A helical minibinder against a phage protein

The surface that the binder covers on this phage protein joins several helices with neighbouring loops and short strands. It is rich in lysine, arginine and histidine, with aromatic and leucine side chains lying among them.

Target sequence: MKQVICDYCGLPAKYVSGDVLYPHRPDLHKLKFWVCSPCDARVGCHTHGDGRQPLGRMANAALRAAKQEAHRSFDPIWKSGQRSRSDAYSWLAHNLGIKKRDCHIGLFDIDTCRKVISVCNQLEVSNDVKGNTRIF

Starting binder, 75 residues: MNSNREEIREIIEDLRRIMSSKDPRYRKLTEELARRPETMDLAELLAIVEKYLLSSDGSEEMYDIKDYIYERFLQ

Predicted starting complex, target first:
């Protein structure tokens, strides 16, 4: 049986249904998660196969919040319709100094999430000063 | 329940915006989503998206879509 280990404390995570983590979200109760309660770390599972394969690494509260803020700062670039999502990620990867293939906010560590926020905030400040959008 | 339906609608709108790329994988996914009732829950949406991700050559956009959807609801 595959065992998921918490990256924060090194102990085995527990396999739970979404009702444990999100009791007030019935739409999530059918989903499966790996959880480490002492670290407040969690990761969802793929829905295919036996349903036990984790989507990625476990994320604690600080990392989850950082990813949310990174998305909040970045996603408007492509949601505005001005750029495709692919082009927005190309721009982000360039500004982070990484390959586009490695540029996925959901997989970033907390430091990289903060770099995303910083880079996106610089673009927002520039737009405010000029009143016009000029990207690249 | 209202915020749940709003969240699913927002995710579907985001998928439509991404899917405007005319990629054949997106067309099939769009057709499958259109056959589903408005009361589709998030677990059903994820299963549909994963079905088409597993059937593709693993395009970078499909991995990004998967990460985006899972990130939205693992909060």
């Amino acid at each position: 049986m595959k065992q998921v280990i918490c990256d924060y404390c090194g102990l085995p995570a527990k396999y739970v249904s979404g009702d444990v983590l999100y009791p007030h979200r019935p739409d999530l109760h059918k989903l499966k998660f790996w959880v480490c309660s002492p670290c407040d770390a969690r990761v969802g599972c793929h829905t295919h196969g036996d349903g036990r394969q984790p989507l990625g690494r476990m994320a604690n509260a600080a990392l989850r919040a950082a990813k949310q803020e990174a998305h909040r700062s970045f996603d408007p670039i492509w949601k505005s319709g001005q750029r495709s999502r692919s082009d927005a990620y190309s721009w982000l990867a360039h500004n982070l100094g990484i390959k586009k293939r490695d540029c996925h906010i959901g997989l970033f560590d907390i430091d990289t999430c903060r770099k995303v926020i910083s880079v996106c905030n610089q673009l927002e400040v520039s737009n405010d000063v000029k009143g016009n959008t000029r990207i690249f | 329940m209202n915020s749940n339906r709003e969240e699913i609608r927002e995710i579907i709108e985001d998928l439509r915006r991404i899917m405007s790329s005319k990629d054949p994988r997106y067309r099939k996914l769009t057709e499958e989503l259109a056959r589903r009732p408005e009361t589709m829950d998030l677990a059903e949406l994820l299963a549909i998206v994963e079905k088409y991700l597993l059937s593709s050559d693993g395009s970078e956009e499909m991995y990004d879509i998967k990460d985006y959807i899972y990130e939205r609801f693992l909060q």

All structures and outcomes here come from computation, and none from experiment. Each design is made from the best binder so far, called the parent, and its replacements are carried forward only if it outperforms that parent.

1. Arg17→Gln + Tyr68→Arg changes residues in binder helices 1 and 4, both touching target Trp78 and hydrogen-bonding to Lys79. For this variant, the predicted affinity holds about steady. Gln17 keeps only the Trp78 contact, while Arg68 pairs with target Asp75 and hydrogen-bonds to His71 but sits near the positive Lys79. Gains and losses probably cancel.

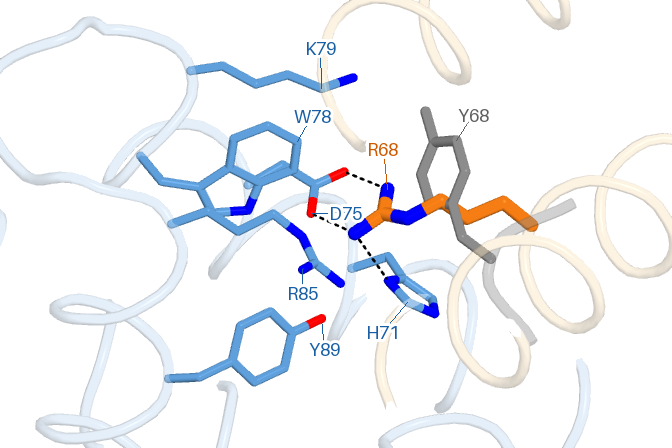
Tyr68→Arg, with the old side chain gray, the new one orange, and target residues including His71, Asp75, Trp78 and Lys79 blue. Dashes in these pictures mark polar contacts in a single prediction; only those that persist from model to model count as bonds in the text.

2. Ser21→Glu + Tyr63→Asp + Arg72→Val replaces two residues without steady contacts and a helix 4 arginine close to target Lys79. With these replacements, the binder is expected to bind more tightly, and it becomes the parent. Val72 rests against target His71, Glu21 hydrogen-bonds to target Ser84, and Asp63 grazes target His46. Relief of charge repulsion may contribute, although no replacement is tested alone.

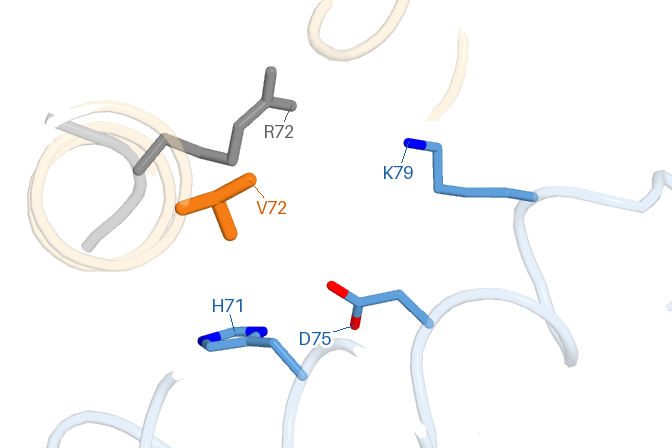
Arg72→Val beside target His71, Asp75 and Lys79.

3. Glu50→Leu + Val72→Leu replaces a helix 3 glutamate hydrogen-bonded to target loop residues Thr47 and His48, and enlarges the valine on target His71. The pair leaves a far weaker predicted binder, with no reliable placement on the target. Leucine cannot make the glutamate's hydrogen bonds, a likely cause, though Leu72 may also matter.

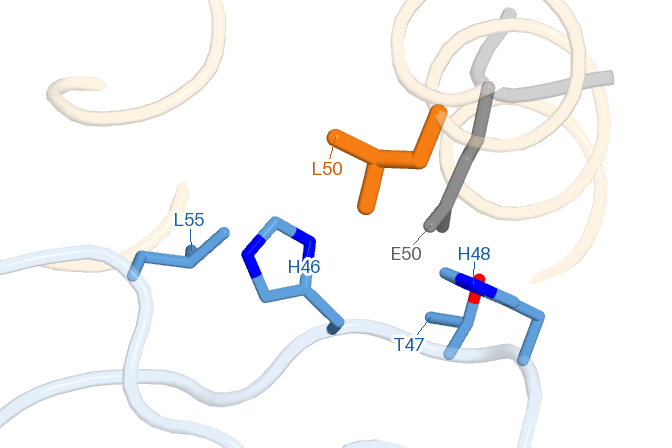
Glu50→Leu with target His46, Thr47, His48 and Leu55.

4. Leu54→Tyr alters a helix 3 residue lying against target His48. The replacement leaves the modelled complex about as stable as before. Tyrosine preserves that contact and adds a hydrogen bond to target His46, which perhaps only repays the cost of displacing water.

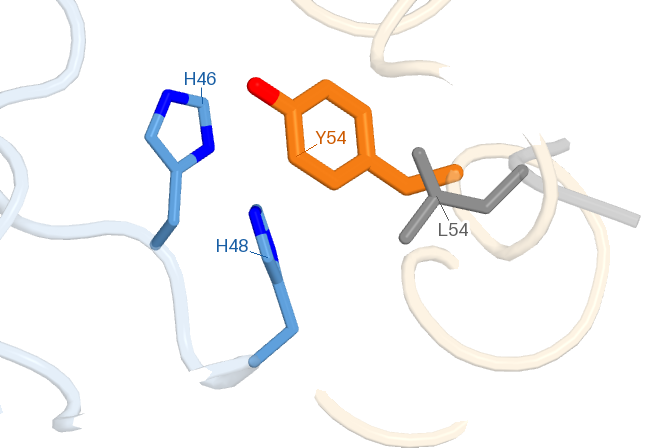
Leu54→Tyr next to target His46 and His48.

5. Glu50→Gln + Glu71→Val removes two charges, one at target Thr47 and His48, the other in helix 4, paired with target Lys67 and hydrogen-bonded to His71. Once both are introduced, the predicted interaction weakens greatly. Gln50 holds Thr47 but releases His48, and Val71 touches Lys67 without a salt bridge. Both polar losses plausibly contribute.

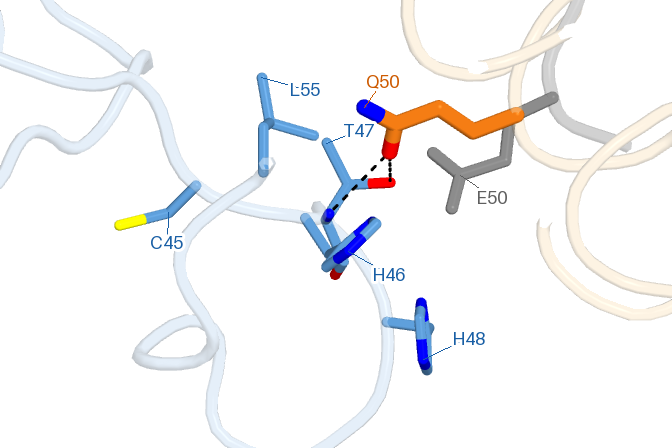
Glu50→Gln at target Cys45, His46, Thr47 and His48.

6. Glu7→Val + Tyr70→Ser replaces the helix 1 partner of target Arg25 and a helix 4 ring covering target Phe33, Gly44 and Leu55. For this variant, the computed affinity declines. Val7 has no steady contact, Ser70 only brushes Leu55, and the binder shifts. The lost salt bridge, the lost aromatic packing or both could be responsible.

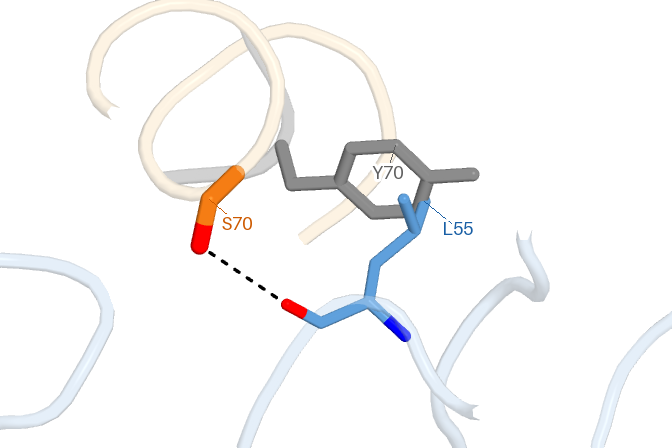
Tyr70→Ser near target Leu55, with the old binder laid onto the new pose.

7. Glu7→Asp + Asp14→Glu + Leu74→Lys changes the lengths of two helix 1 acids paired with target Arg25 and Lys79, and replaces a helix 4 leucine on target Leu28. With all three, the binder is expected to bind far less tightly. No dependable bound arrangement emerges. A charge beside nonpolar Leu28 may be costly, but its effect cannot be separated from the others.

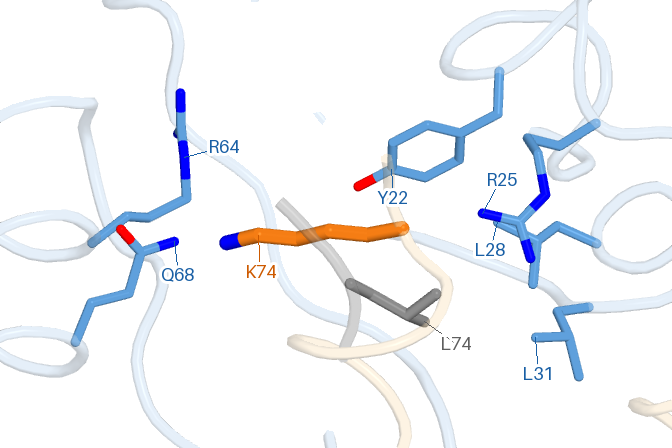
Leu74→Lys among target Tyr22, Arg25, Leu28 and Leu31.

8. Leu74→Ile moves the branch point of the side chain touching target Leu28. It yields a stronger predicted binder, which becomes the parent. Ile74 reaches target Tyr22 as well as Leu28, and binder Leu46 gains contact with target Leu31. Since the two side chains match in size and are both nonpolar, a better fit of shape is the likely reason.

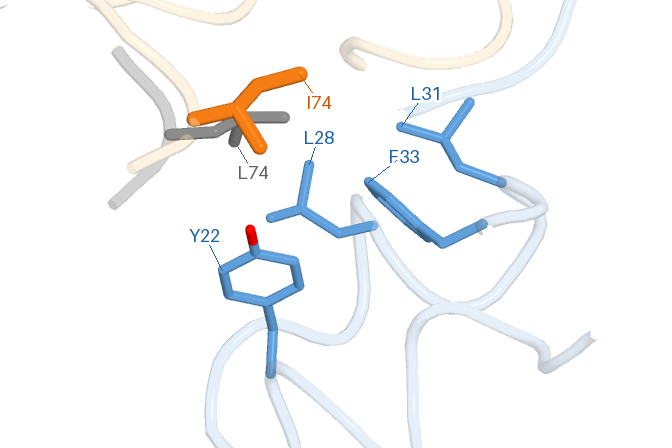
Leu74→Ile with target Tyr22, Leu28, Leu31 and Phe33.

9. Leu46→Phe + Asp63→Ser changes a helix 3 leucine on target Leu31 and a helix 4 aspartate that scarcely reaches target His46. The pair destabilizes the modelled complex. Phe46 leaves Leu31 and merely grazes target Thr47, while Ser63 has no lasting partner. The ring may fit poorly where leucine sits, though the serine could share the blame.

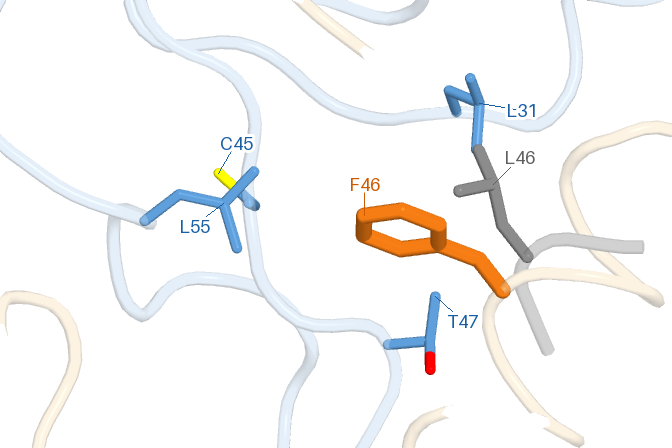
Leu46→Phe near target Leu31, Cys45, Thr47 and Leu55.

10. Ser3→Arg + Ala43→Glu + Tyr70→Ser alters a free loop serine, a helix 3 alanine on target Lys30 and Leu31, and the ring over target Phe33, Gly44 and Leu55. Once these are introduced, the predicted interaction weakens. Glu43 retains the alanine's contacts, but Arg3 approaches the like-charged target Arg25, Ser70 gives up most of the packing, and the binder shifts. The resemblance to design 6 suggests that the ring helps seat the binder.

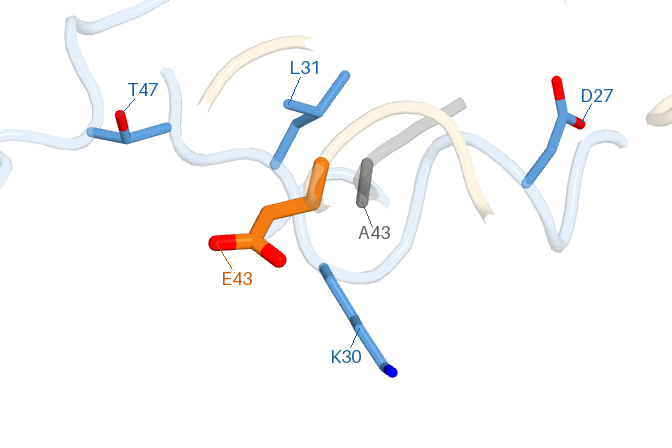
Ala43→Glu beside target Asp27, Lys30, Leu31 and Thr47.

11. Asp14→Tyr + Asp41→Trp puts aromatic rings in place of a helix 1 acid paired with target Lys79 and a loop acid paired with target Lys30. For this variant, the predicted affinity falls sharply. Tyr14 lies on target Trp78, Trp41 finds no steady partner, and binder Glu7 also loses its salt bridge to target Arg25. The new packing apparently cannot make up for the lost charge pairs.

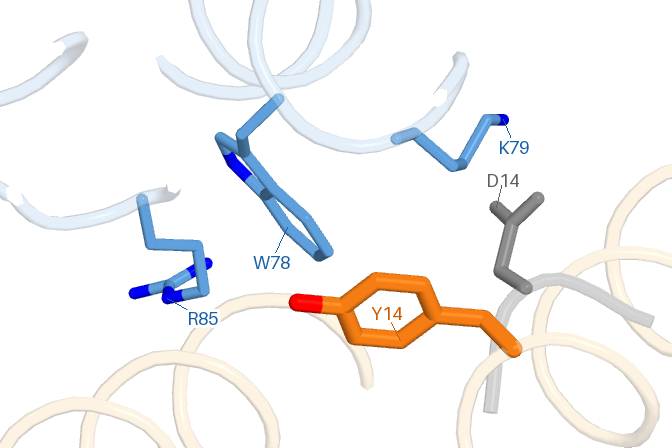
Asp14→Tyr with target Trp78, Lys79 and Arg85, the old binder superimposed on the new pose.

12. Glu7→Asp + Glu50→Asp shortens the acids that engage target Arg25 and the target loop from His46 to His48. With both, the binder is expected to bind about as tightly. Asp7 keeps the salt bridge, and Asp50 still hydrogen-bonds to Thr47 and the backbone of His48. At these positions the carboxylate seems to matter more than its reach.

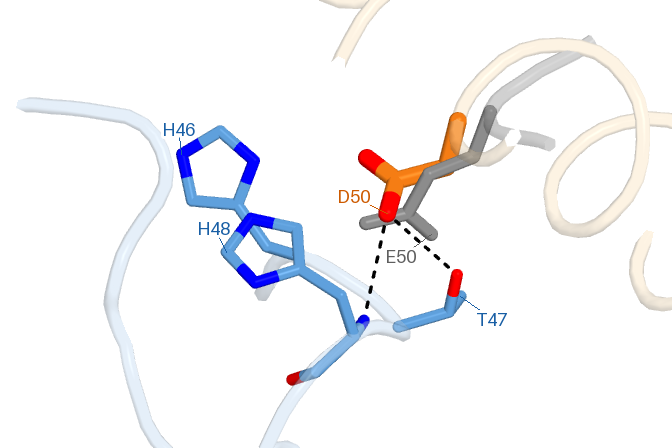
Glu50→Asp facing target His46, Thr47 and His48.

13. Asp14→Tyr + Glu50→Leu + Asp64→Thr removes the acids at target Lys79 and the Thr47 loop, along with a helix 4 aspartate that pairs with target Arg85 and touches His104. This leaves a much weaker predicted binder, whose position on the target is uncertain. Losing several polar anchors together is the probable cause, with their individual shares unknown.

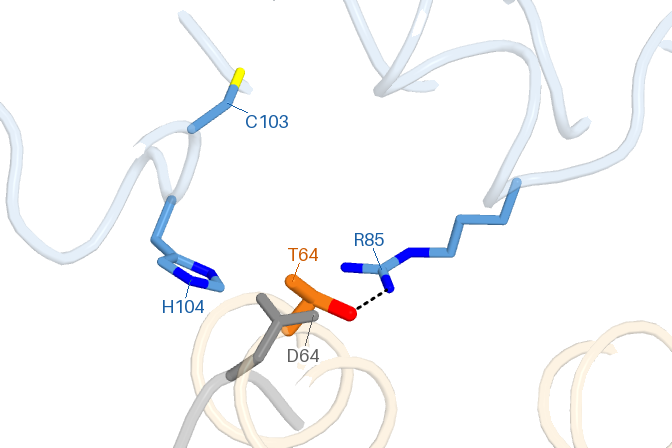
Asp64→Thr near target Arg85, Cys103 and His104.

14. Leu42→Pro + Glu71→Leu changes a helix 3 leucine on target Leu28 and the glutamate bonded to target Lys67 and His71. The pair strongly destabilizes the computed complex. Pro42 touches target Asp27, Leu28 and Leu31, and Leu71 lies against the glutamate's partners without its polar bonds. The missing salt bridge may matter, as in design 5, and proline may also strain its helix.

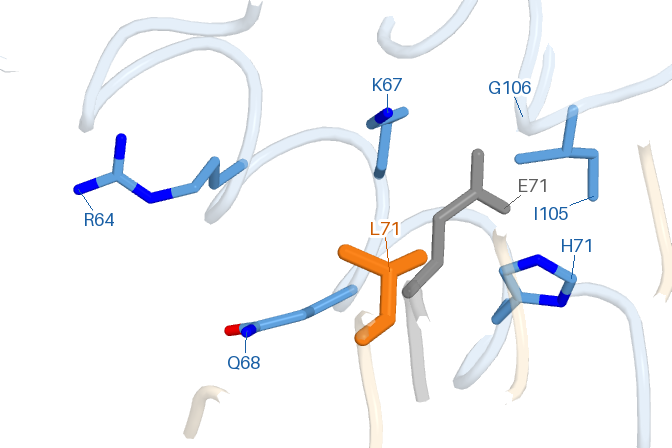
Glu71→Leu among target Arg64, Lys67, Gln68 and His71.

15. Glu50→Gln, on its own, neutralizes the residue hydrogen-bonded to the side chains and backbone of target Thr47 and His48. Once it is introduced, the predicted interaction weakens. Gln50 keeps its bonds to Thr47 but loses His48. An amide trades an accepting oxygen for a donor group, so this loop probably prefers a charged acceptor, in keeping with its tolerance of aspartate.

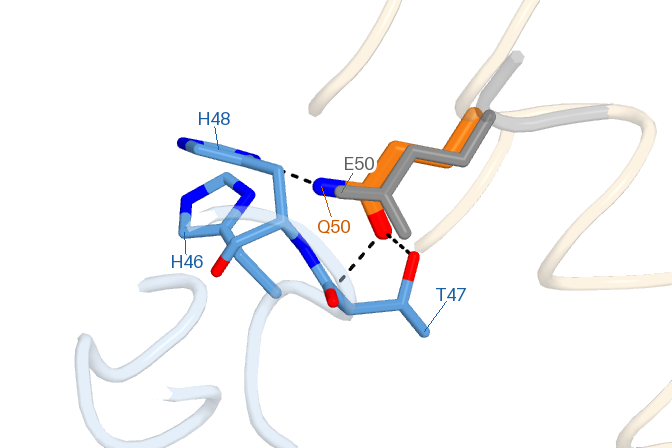
Glu50→Gln beside target His46, Thr47 and His48.

16. Leu46→Val + Phe73→Ala shrinks the leucine on target Leu31 and a helix 4 ring that only skims target Arg25. For this variant, the computed affinity drops steeply. Val46 and Ala73 keep those same contacts, so the contacts do not explain the result. The larger side chains may support packing between the binder's own helices.

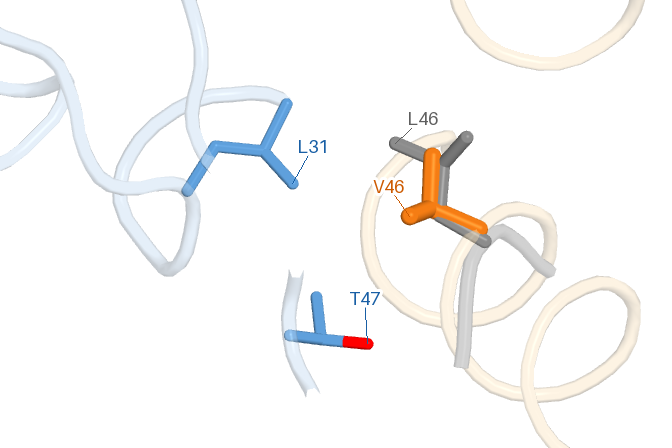
Leu46→Val with target Leu31 and Thr47.

17. Gly58→Leu + Asp67→Met replaces a loop glycine without steady target contact and a helix 4 aspartate lightly touching target Leu55 and Gly106. With these, the binder is expected to bind more tightly, and both are carried forward. Met67 settles against target Gly106 and Leu107, while Leu58 stays off the interface. A flexible nonpolar chain plausibly suits this patch, although an indirect effect of Leu58 remains possible.

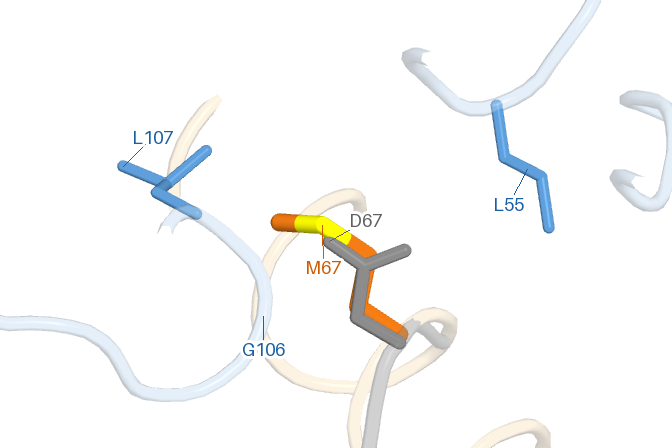
Asp67→Met near target Leu55, Gly106 and Leu107.

18. Ala43→Glu + Lys66→Met changes the alanine on target Lys30 and Leu31 and a helix 4 lysine on target Leu55. The pair gives a stronger predicted binder, which becomes the parent. Both positions keep their neighbours, and binder Met62 now touches target His48. Methionine may suit nonpolar Leu55 better, and glutamate may benefit from positive Lys30, though it forms no salt bridge. Neither effect is isolated.

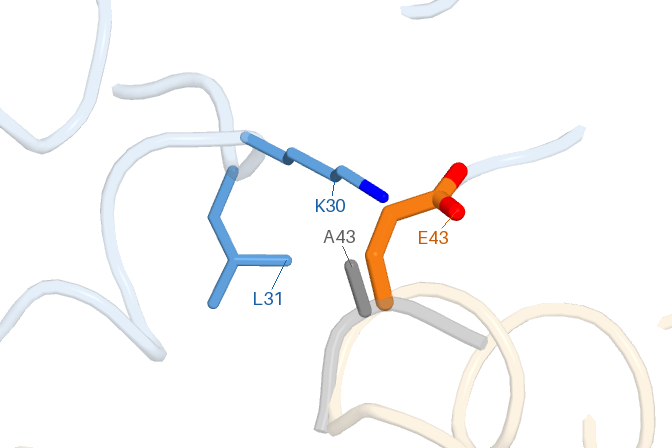
Ala43→Glu against target Lys30 and Leu31.

19. Tyr70→Gln + Glu71→Tyr replaces the ring on target Phe33, Gly44 and Leu55 and the acid bonded to target Lys67 and His71. The pair greatly destabilizes the modelled complex. Gln70 makes only glancing contacts, and Tyr71 lies on target Gln68 and His71 without engaging Lys67. Lost aromatic packing and a lost salt bridge probably combine.

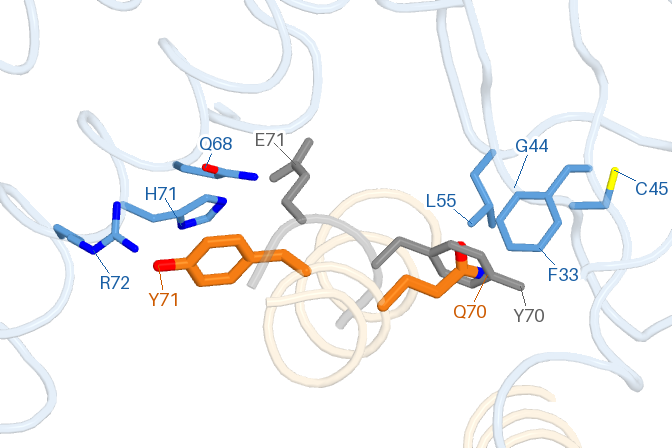
Tyr70→Gln + Glu71→Tyr with target Phe33, Gly44, Leu55, Gln68 and His71.

The best binder overall is design 18, which carries Ser21→Glu + Ala43→Glu + Gly58→Leu + Tyr63→Asp + Lys66→Met + Asp67→Met + Arg72→Val + Leu74→Ile. It is predicted to bind far better than the starting binder, and its interface is modelled with confidence.

Final sequence: MNSNREEIREIIEDLRRIMSEKDPRYRKLTEELARRPETMDLEELLAIVEKYLLSSDLSEEMDDIMMYIYEVFIQ

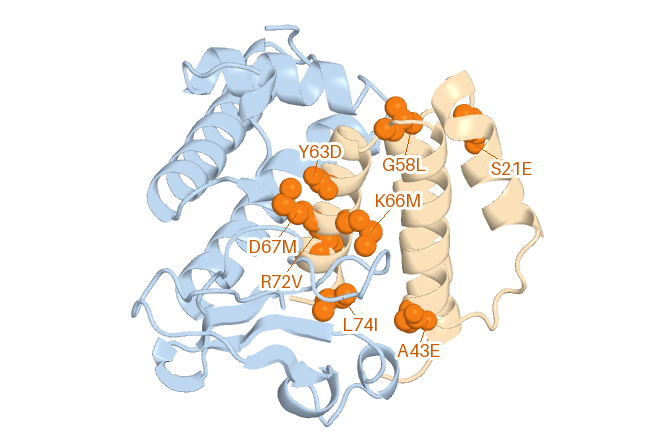
The final complex, with the target pale blue, the binder pale orange, and side chains that differ from the start as orange spheres.

Against this target, the predictions favor acidic anchors combined with close nonpolar packing. Binder position 50 needs a carboxylate, from glutamate or aspartate, for the target loop at Thr47 and His48. Acids at binder positions 7, 14, 41, 64 and 71 pair with target Arg25, Lys79, Lys30, Arg85 and Lys67 respectively, though their value is inferred from combined replacements.

For packing, the favored binder has tyrosine at 70 over target Phe33, Gly44 and Leu55, and isoleucine at 74 against target Tyr22 and Leu28. Less directly supported are methionines at 66 and 67 by target Leu55 and Gly106, valine at 72 on target His71, leucine at 46 on target Leu31, and phenylalanine at 73. The predictions disfavor trading the anchoring acids for neutral or hydrophobic residues, replacing the ring at 70 with a smaller polar side chain, and shrinking positions 46 and 73 together.